Nanobody variants against the endoribonuclease YbeY

An aspartate on a β-strand places a negative charge among the aromatic and aliphatic side chains of one face of YbeY, a bacterial endoribonuclease. That face, together with a neighbouring helix and loop, was the site for the nanobody described here. All structures and effects on binding were computed, and none was checked by experiment.

Target sequence: MTEGGTVSEVSPYEITVSGRLGALQHADVRAAVARVFDGEGRAVVLSVTFVGRDTMRCLNATHKDHDWPTDVLAFALTDPCGRTAGDVYVCPWIAAREARQRGLPLREELLRLVIHGALHALGYDHPDDAGRTRSPMWRRQERYVGMLA

Starting nanobody: QVQLVESGGGLVQAGDSLTLSCAASGRTLILRDVGWFRQHPGKEREFVASIHWLAGSTYYADSVKGRFTISRDDVKNMVYLQMNSLKPEDTAVYYCAANLPGKWATRAESYKYWGQGTQVTVSS

The two are predicted to dock like this:
């Protein structure tokens, strides 16, 4: 008796991971992004690039008018084929510093930044002030972080 | 703040190969795509190929896929376009160009930085 057979599965997820990830593996990043896309019931083509402190400062200064590095930077765009897409840049150096200062595991902090970037790529936003941690985006973010931690 | 200089153009026969080079200098860490456009006489520039500067992923126009290969040397800040099996219709001025994050890779108007162009002529 054979129950097998090819099931037509279409993965809508195109996730490119590049750079030196620190405490994460490429699969960790892909799994975190996939969790967000599954939970939100939609996805975009996503590029996640891990960059050093100096590169992040240059990106942030040029594109956000902030002459300092940040832990994550995200852009929403439509790719050449007309699909919606996102570019996420993560700085492990800043993440490590923040994790140490707050007594949090580095792996968890890196996953938080990846999830944060993925949510921005899907169109979520938040205030830049103290209201950030009370935003609907932050609540979604922390729920996904909890699922992976 | 970014300068691009092309080289390697010339006259070749149909079927030949040719490699174009693009030297990038300045604040290149801000770039998203570095790529090539070409312009036939009397026509608008058309996209040829691009490479994500930081990540290395590549993209090609259908008309050159399988014949052209884009690559980079991130130590020397160079981008190369290897053009194989050249045809007379590949005759054009080839421009190296670069854009910033949040821009379309295939639209010339999205590219902020441009080289001066290098002529490629393919005789039949």
């Amino acid at each position: 008796m054979t129950e097998g057979g090819t099931v037509s599965e279409v993965s809508p997820y195109e996730i490119t991971v590049s750079g030196r990830l620190g405490a994460l593996q490429h699969a960790d990043v892909r799994a975190a992004v996939a969790r967000v896309f599954d939970g939100e019931g939609r996805a975009v083509v996503l590029s996640v690039t891990f960059v050093g402190r100096d590169t992040m400062r240059c990106l942030n200064a040029t594109h956000k008018d902030h002459d300092w590095p940040t832990d994550v930077l995200a852009f929403a765009l439509t790719d050449p084929c007309g699909r919606t897409a996102g570019d996420v840049y993560v700085c492990p150096w800043i993440a490590a510093r923040e994790a140490r200062q707050r007594g949090l595991p580095l792996r968890e902090e890196l996953l938080r930044l990846v999830i944060h970037g993925a949510l921005h790529a899907l169109g979520y936003d938040h205030p830049d002030d103290a209201g950030r941690t009370r935003s609907p985006m932050w609540r979604r973010q922390e729920r996904y972080v909890g699922m992976l931690a | 703040q970014v300068q691009l200089v092309e080289s390697g153009g010339g006259l070749v026969q149909a079927g030949d190969s040719l490699t174009l080079s693009c030297a990038a200098s300045g604040r290149t860490l801000i770039l998203r795509d570095v790529g090539w456009f070409r312009q036939h006489p009397g026509k608008e520039r058309e996209f040829v190929a691009s490479i994500h500067w930081l990540a290395g992923s590549t993209y090609y126009a259908d008309s050159v896929k399988g014949r052209f290969t884009i690559s980079r040397d991130d130590v020397k800040n160079m981008v190369y376009l290897q053009m194989n099996s050249l045809k007379p219709e590949d005759t054009a001025v080839y421009y190296c160009a670069a854009n910033l994050p949040g821009k379309w890779a295939t639209r010339a108007e999205s590219y902020k930085y441009w080289g001066q162009g290098t002529q490629v002529t393919v005789s039949s």

Residues are numbered sequentially along each chain, not by an antibody scheme. In the starting model, Arg32 of the binder's CDR1 formed a salt bridge with that aspartate, Asp87. Also in CDR1, Arg27 hydrogen-bonded to target Thr62, while Ile30 lay against target Cys58 and Thr62 and made a backbone hydrogen bond to target His63. Leu54 of CDR2 met target Thr55 and Tyr89. In CDR3, Leu100 touched target His63, Pro101 touched target His63 and Phe75, and Trp104 rested on target Thr78 and Asp79. Each mutant was made from the template, meaning the best nanobody up to that point, and compared with it.

Ser57→Arg in CDR2 was computed to be negative for binding relative to the starting template. The serine had no stable contact with the target, and the mutant could not be placed with confidence, so the contacts did not explain the loss.

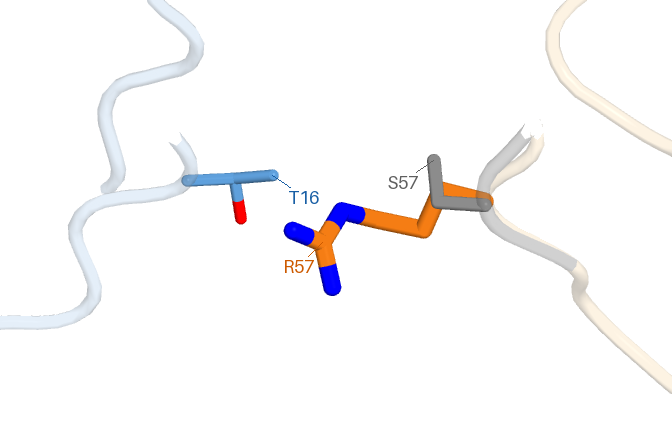
Ser57→Arg laid onto the template's pose near target Thr16, with the old side chain gray, the new one orange and the target blue. These views use one predicted model apiece and draw its polar contacts as dashes; some don't hold up in repeat predictions, and the text doesn't count them.

The Arg32→Ile mutant's affinity was estimated to be far lower than the template's. The arginine had both leaned on target Asp87 and paired with its charge, and without it no reliable pose emerged. Isoleucine is short and nonpolar, so it probably left the carboxylate without a partner.

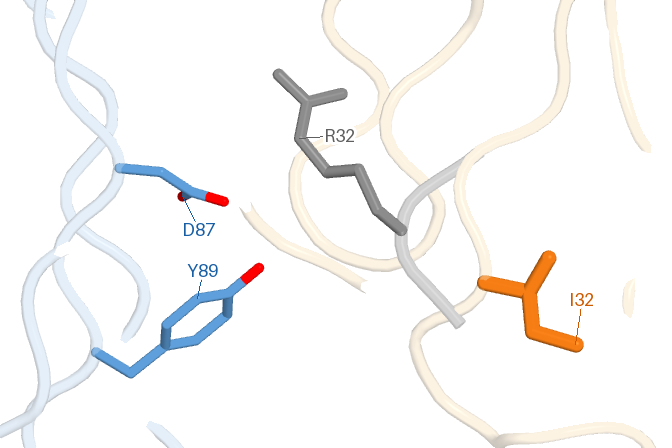
Arg32→Ile beside target Asp87 and Tyr89.

Predicted affinity after Trp104→Thr turned out lower. The indole had covered target Thr78 and Asp79, whereas the mutant's position on the target was uncertain. A small threonine presumably could not replace that broad surface.

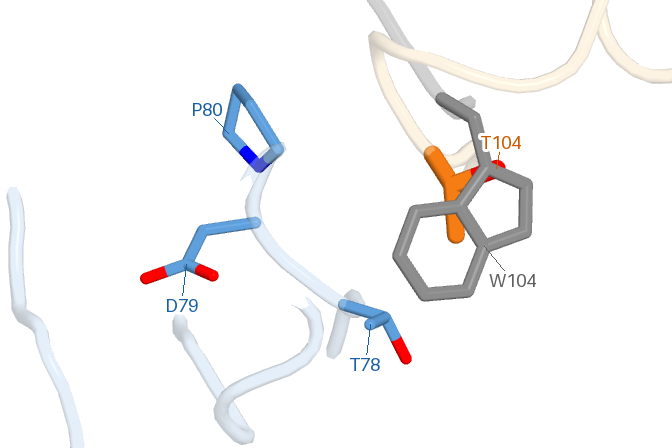
Trp104→Thr with target Thr78, Asp79 and Pro80.

For Ala105→Met, one residue further along CDR3, modelled binding was lower. The alanine had made no lasting contact, and the methionine version gave no dependable complex. With no direct interaction to lose, the extra length may have been the problem.

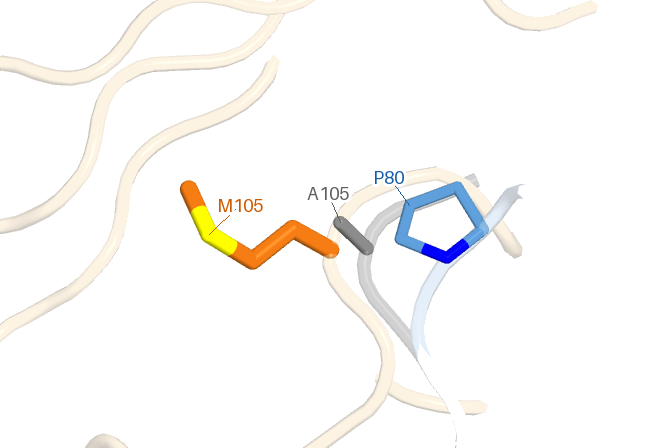
Ala105→Met laid onto the template's pose near target Pro80.

Our model estimated that Ala105→Tyr greatly diminished binding. Again a residue with no regular target partner was enlarged, and again the nanobody could not be positioned reliably. A rigid ring next to binder Trp104 may have been even harder to accommodate than flexible methionine.

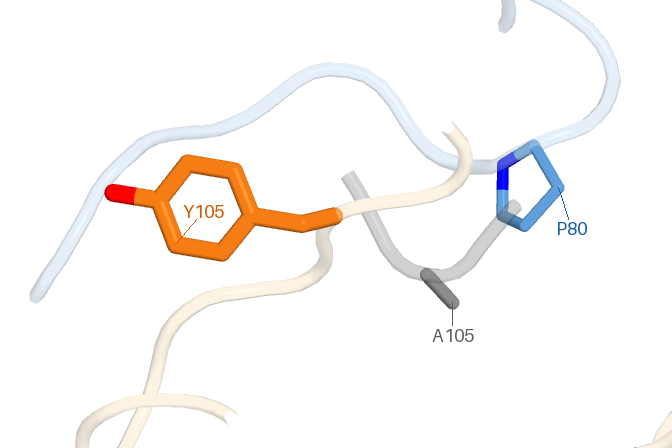
Ala105→Tyr overlaid on the template's pose, with target Pro80.

Against the template, Leu29→Pro in CDR1 was computed as positive for binding, and this mutant became the new template. The leucine had only grazed target Thr55, Cys58 and Leu59, and the proline held no consistent contact at this stage. Elsewhere, binder Trp104 gained target Pro80, while binder Leu100 lost target His63. Proline restricts the backbone, so the benefit may have come from the shape of the loop.

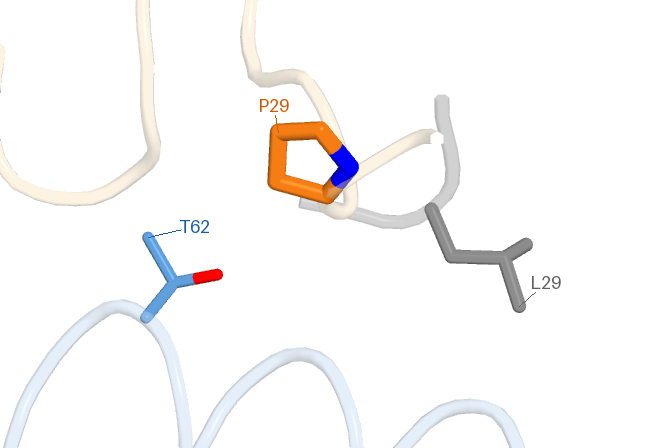
Leu29→Pro near target Thr62, with the old binder laid onto the new pose.

The Ala105→Ser mutant's affinity was estimated to be higher than the template's, and the swap was kept alongside Pro29. Neither residue engaged the target steadily, so the contacts offered no explanation. Serine adds a hydroxyl with little bulk, which may have suited this part of CDR3.

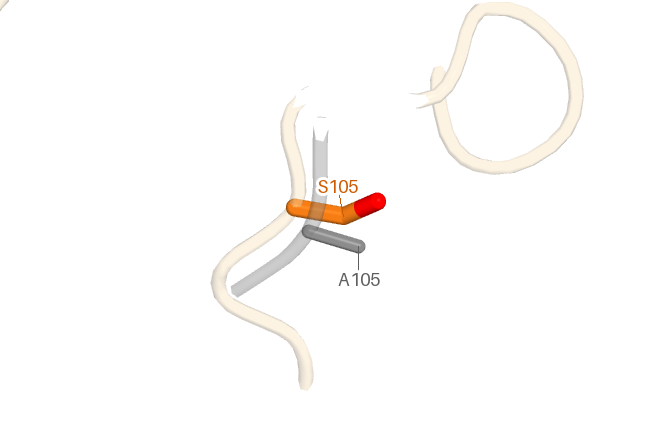
Ala105→Ser, with no target residue near enough to be drawn.

After the combined swaps Ile30→Val, Pro101→Ile and Arg107→Asp, predicted affinity turned out higher, and all three entered the template. Binder Val30 sat against target Cys58, as the isoleucine had, and CDR3 position 107 had no stable contact before or after. The visible change was at binder position 101, where proline had by then rested only on target Phe75 and isoleucine also reached target Leu59 and His63. Fuller coverage of this largely nonpolar patch was a plausible cause, although this mutant alone could not apportion the gain.

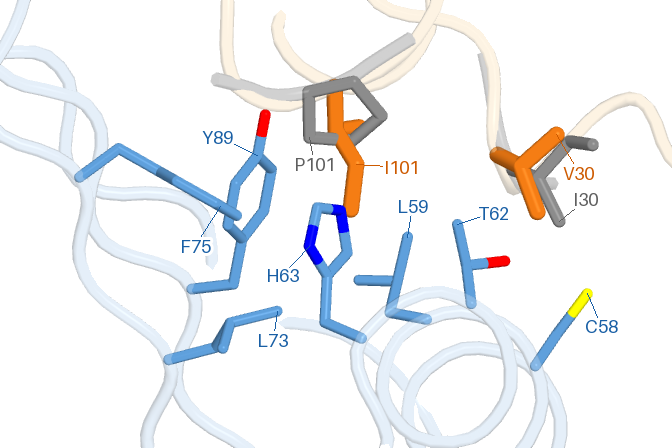
Pro101→Ile and Ile30→Val among target Cys58, Leu59, His63 and Phe75.

For Ser105→Tyr, predicted binding was lower. The serine in this template lightly touched target Pro80, while the tyrosine skimmed target Ala85. Binder Trp104 left target Pro80 for Leu77, Thr78 and Arg83, binder Tyr59 also lost Pro80, and binder Pro29 lost a contact it had acquired with target Cys58. The ring seemed to rearrange its neighbours while adding little itself.

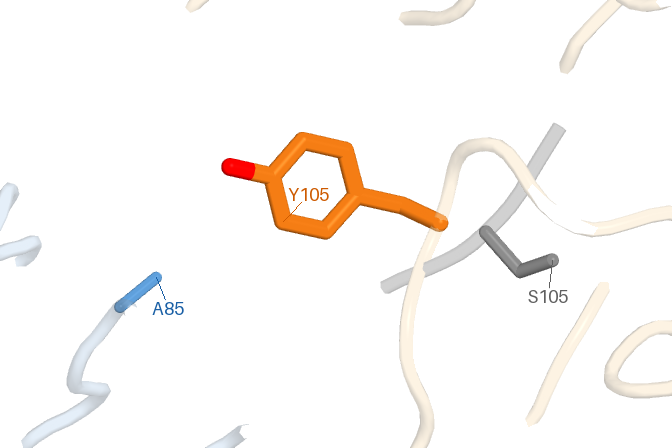
Ser105→Tyr next to target Ala85.

Our model estimated that Pro29→Asn, Leu54→Glu and Ala55→Asn together sharply diminished binding. Binder Asn29 kept the contact with target Cys58 and added packing and a hydrogen bond with target Thr55. In CDR2, Leu54 had nestled against target Thr55, Leu59 and Tyr89, but the glutamate merely brushed target Ser18, Thr49 and Thr55. Binder Asn55 lay on target Thr16, replacing the alanine's faint contacts with target Ser18, Ser47 and Thr49. Putting a charge in place of a well-packed leucine and loosening CDR1 were both possible costs, but the swaps could not be separated.

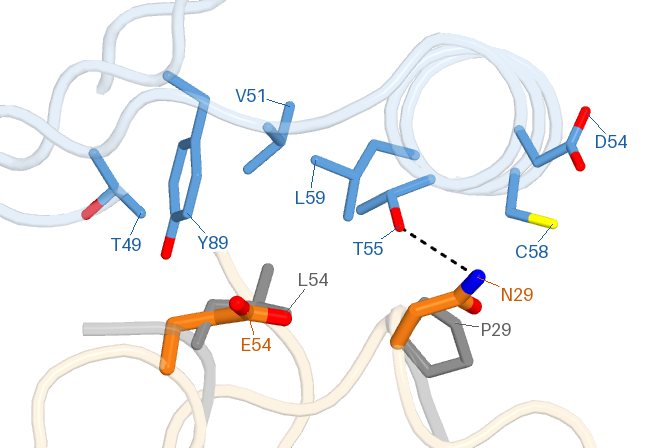
Leu54→Glu and Pro29→Asn with target Thr49, Thr55, Cys58, Leu59 and Tyr89.

Ser105→Phe, computed against the template, was negative for binding. Like tyrosine, it exchanged a glancing contact with target Pro80 for one with Ala85. Binder Trp104 gained target Leu77 and Thr78, and binder Arg32 also reached Leu77, but binder Tyr59 and Trp104 came off target Pro80 and binder Pro29 came off target Cys58. The similar behaviour of the two rings pointed to bulk, rather than the tyrosine hydroxyl, as the likely trouble.

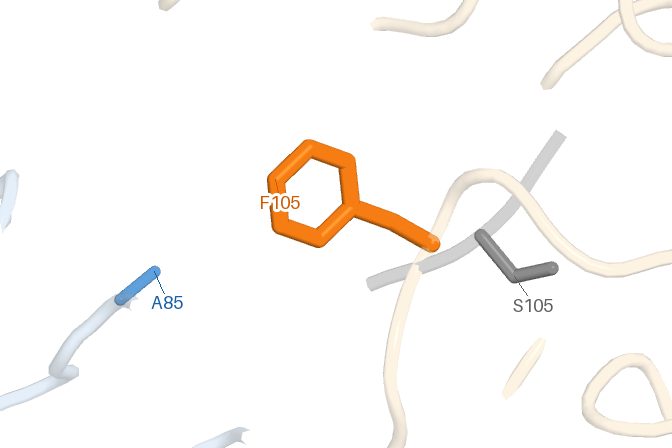
Ser105→Phe next to target Ala85.

The Arg32→His mutant's affinity was estimated to be far below the template's. The salt bridge to target Asp87 became a hydrogen bond. Binder His52 also hydrogen-bonded to Asp87 and binder Trp104 gained target Leu77, while binder Pro29 lost target Cys58. Histidine is shorter than arginine and mostly neutral. Taken with the isoleucine result, this suggested that the aspartate was best served by a long, positively charged partner, and that hydrogen bonds alone were no substitute.

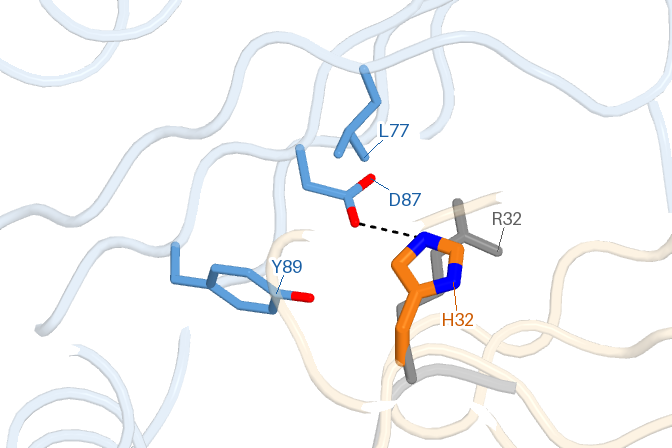
Arg32→His with target Leu77, Asp87 and Tyr89.

Modelled affinity following Pro29→Ile turned out much lower. The proline had rested on target Cys58, whereas the isoleucine found no steady partner. The nanobody shifted on the target, and its Thr106 lost target Pro80. Since leucine had also fared worse than proline here, the constrained ring probably mattered more than hydrophobic size.

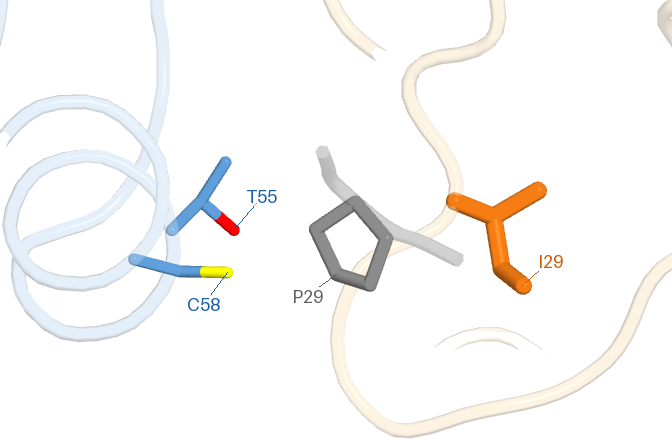
Pro29→Ile near target Thr55 and Cys58.

For Gly102→Ala in CDR3, computed binding was far lower. The glycine had lain just within reach of target Phe75 and Leu77, and the added methyl sat against Leu77 in a shifted pose. Binder Arg32 gained packing with target Asp87 and hydrogen bonds to target Thr49 and Tyr89. However, binder Val30, His52 and Leu54 lost target Cys58, Tyr89 and Leu59, respectively. The loop may have needed glycine for a close approach or for its backbone freedom, and the new hydrogen bonds apparently did not compensate.

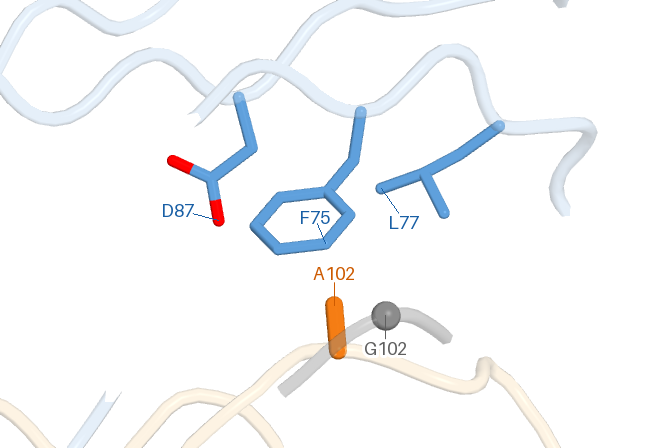
Gly102→Ala with target Phe75, Leu77 and Asp87.

Our model estimated that Val30→Leu left binding about the same, and the template kept its valine. The leucine retained target Cys58 and extended to Leu59 and Thr62 on the same helix. The wider contact brought no clear benefit, which suggested some latitude in aliphatic size at this position.

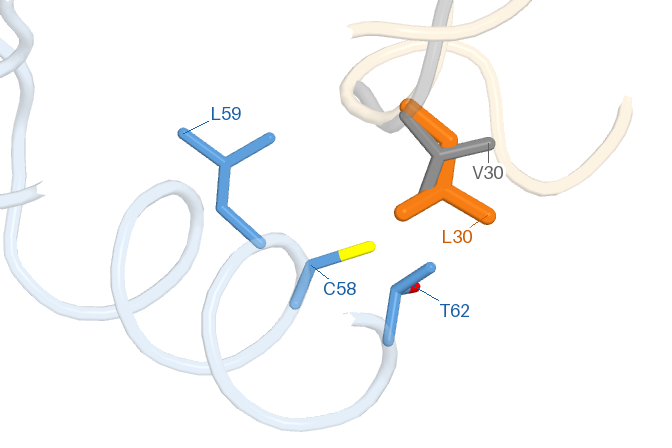
Val30→Leu against target Cys58, Leu59 and Thr62.

Compared with the template, Tyr59→His in CDR2 was computed to be essentially flat for binding and was not carried forward. The tyrosine had lain against target Pro80, while the smaller ring only grazed target Pro80 and Cys81. This particular contact therefore seemed to contribute little.

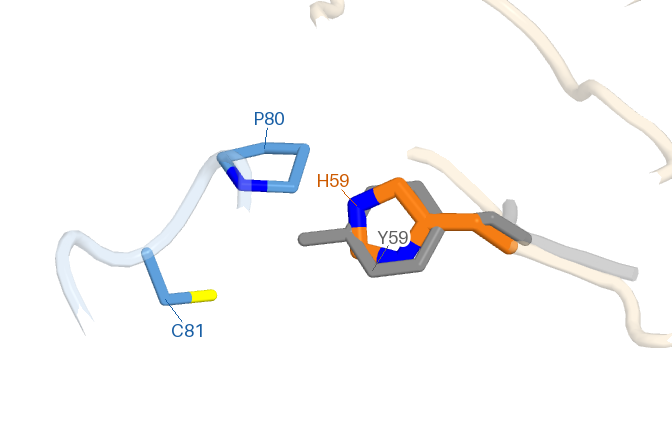
Tyr59→His beside target Pro80 and Cys81.

The Gly102→Phe mutant's affinity was estimated to be much lower than the template's. Where glycine had skimmed target Phe75 and Leu77, phenylalanine yielded no trustworthy pose. As with alanine, the likely reading was that the loop could not accommodate a side chain here, even a nonpolar one facing nonpolar neighbours.

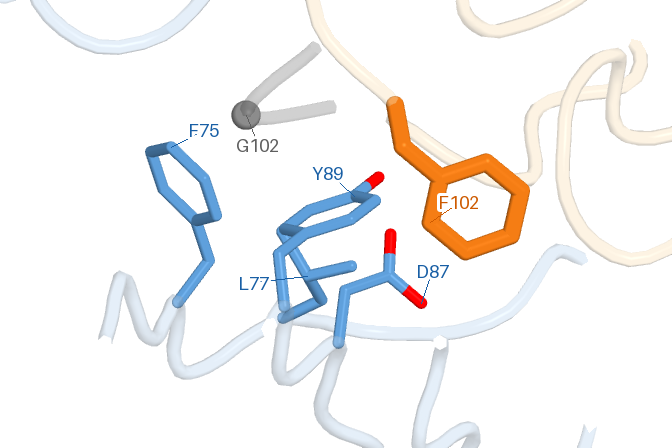
Gly102→Phe laid onto the template's pose among target Phe75, Leu77, Asp87 and Tyr89.

Predicted affinity after the reversion Ile101→Pro turned out lower. The proline still met target Leu59 and Phe75, but a backbone hydrogen bond replaced the isoleucine's packing against target His63. Binder Val30 gained target Leu59, while binder Leu54 lost it and binder Pro29 lost target Cys58. This mutant isolated one member of the earlier triple swap and supported a contribution from Ile101, probably through a better fit between the target's helix and sheet.

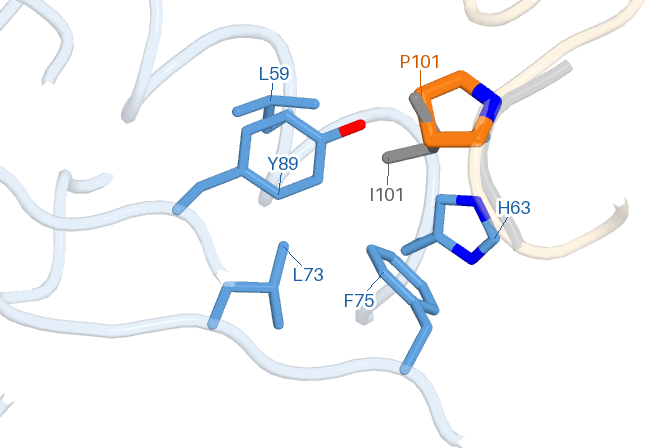
Ile101→Pro with target Leu59, His63, Leu73, Phe75 and Tyr89.

The best design overall carried Leu29→Pro, Ile30→Val, Pro101→Ile, Ala105→Ser and Arg107→Asp. It was predicted to bind far better than the starting nanobody, and its interface was modelled with confidence.

Final nanobody: QVQLVESGGGLVQAGDSLTLSCAASGRTPVLRDVGWFRQHPGKEREFVASIHWLAGSTYYADSVKGRFTISRDDVKNMVYLQMNSLKPEDTAVYYCAANLIGKWSTDAESYKYWGQGTQVTVSS

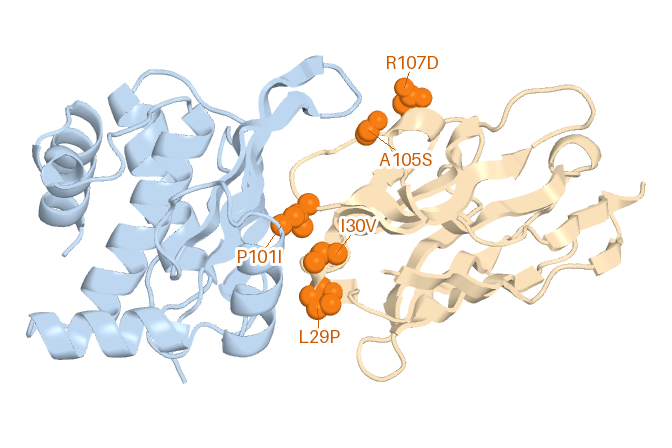
The whole final complex, with the target pale blue, the binder pale orange and the side chains that differ from the start as orange spheres.

The predictions favored a binder that combined a salt bridge with close nonpolar packing. On the binder, that meant arginine at 32 for target Asp87, isoleucine at 101 for target Leu59, His63 and Phe75, and a broad tryptophan at 104 for target Asp79, Pro80 and Ala85. Against target Cys58, they favored proline at binder position 29 and accepted either valine or leucine at 30. Binder Leu54 covered target Thr55, Leu59 and Tyr89, though it was never changed alone. Binder Arg27, His52 and Thr106 met target Thr62, Tyr89 and Pro80, respectively, but were not varied, and binder position 59 tolerated tyrosine or histidine.

The predictions also favored keeping two CDR3 positions small, with glycine at 102 and serine at 105. They weighed against bulk at either, against losing the binder's charge at 32, proline at 29 or large ring at 104, and against arginine at its position 57. Added contacts were not expected to help when they came at the cost of the packing already in place.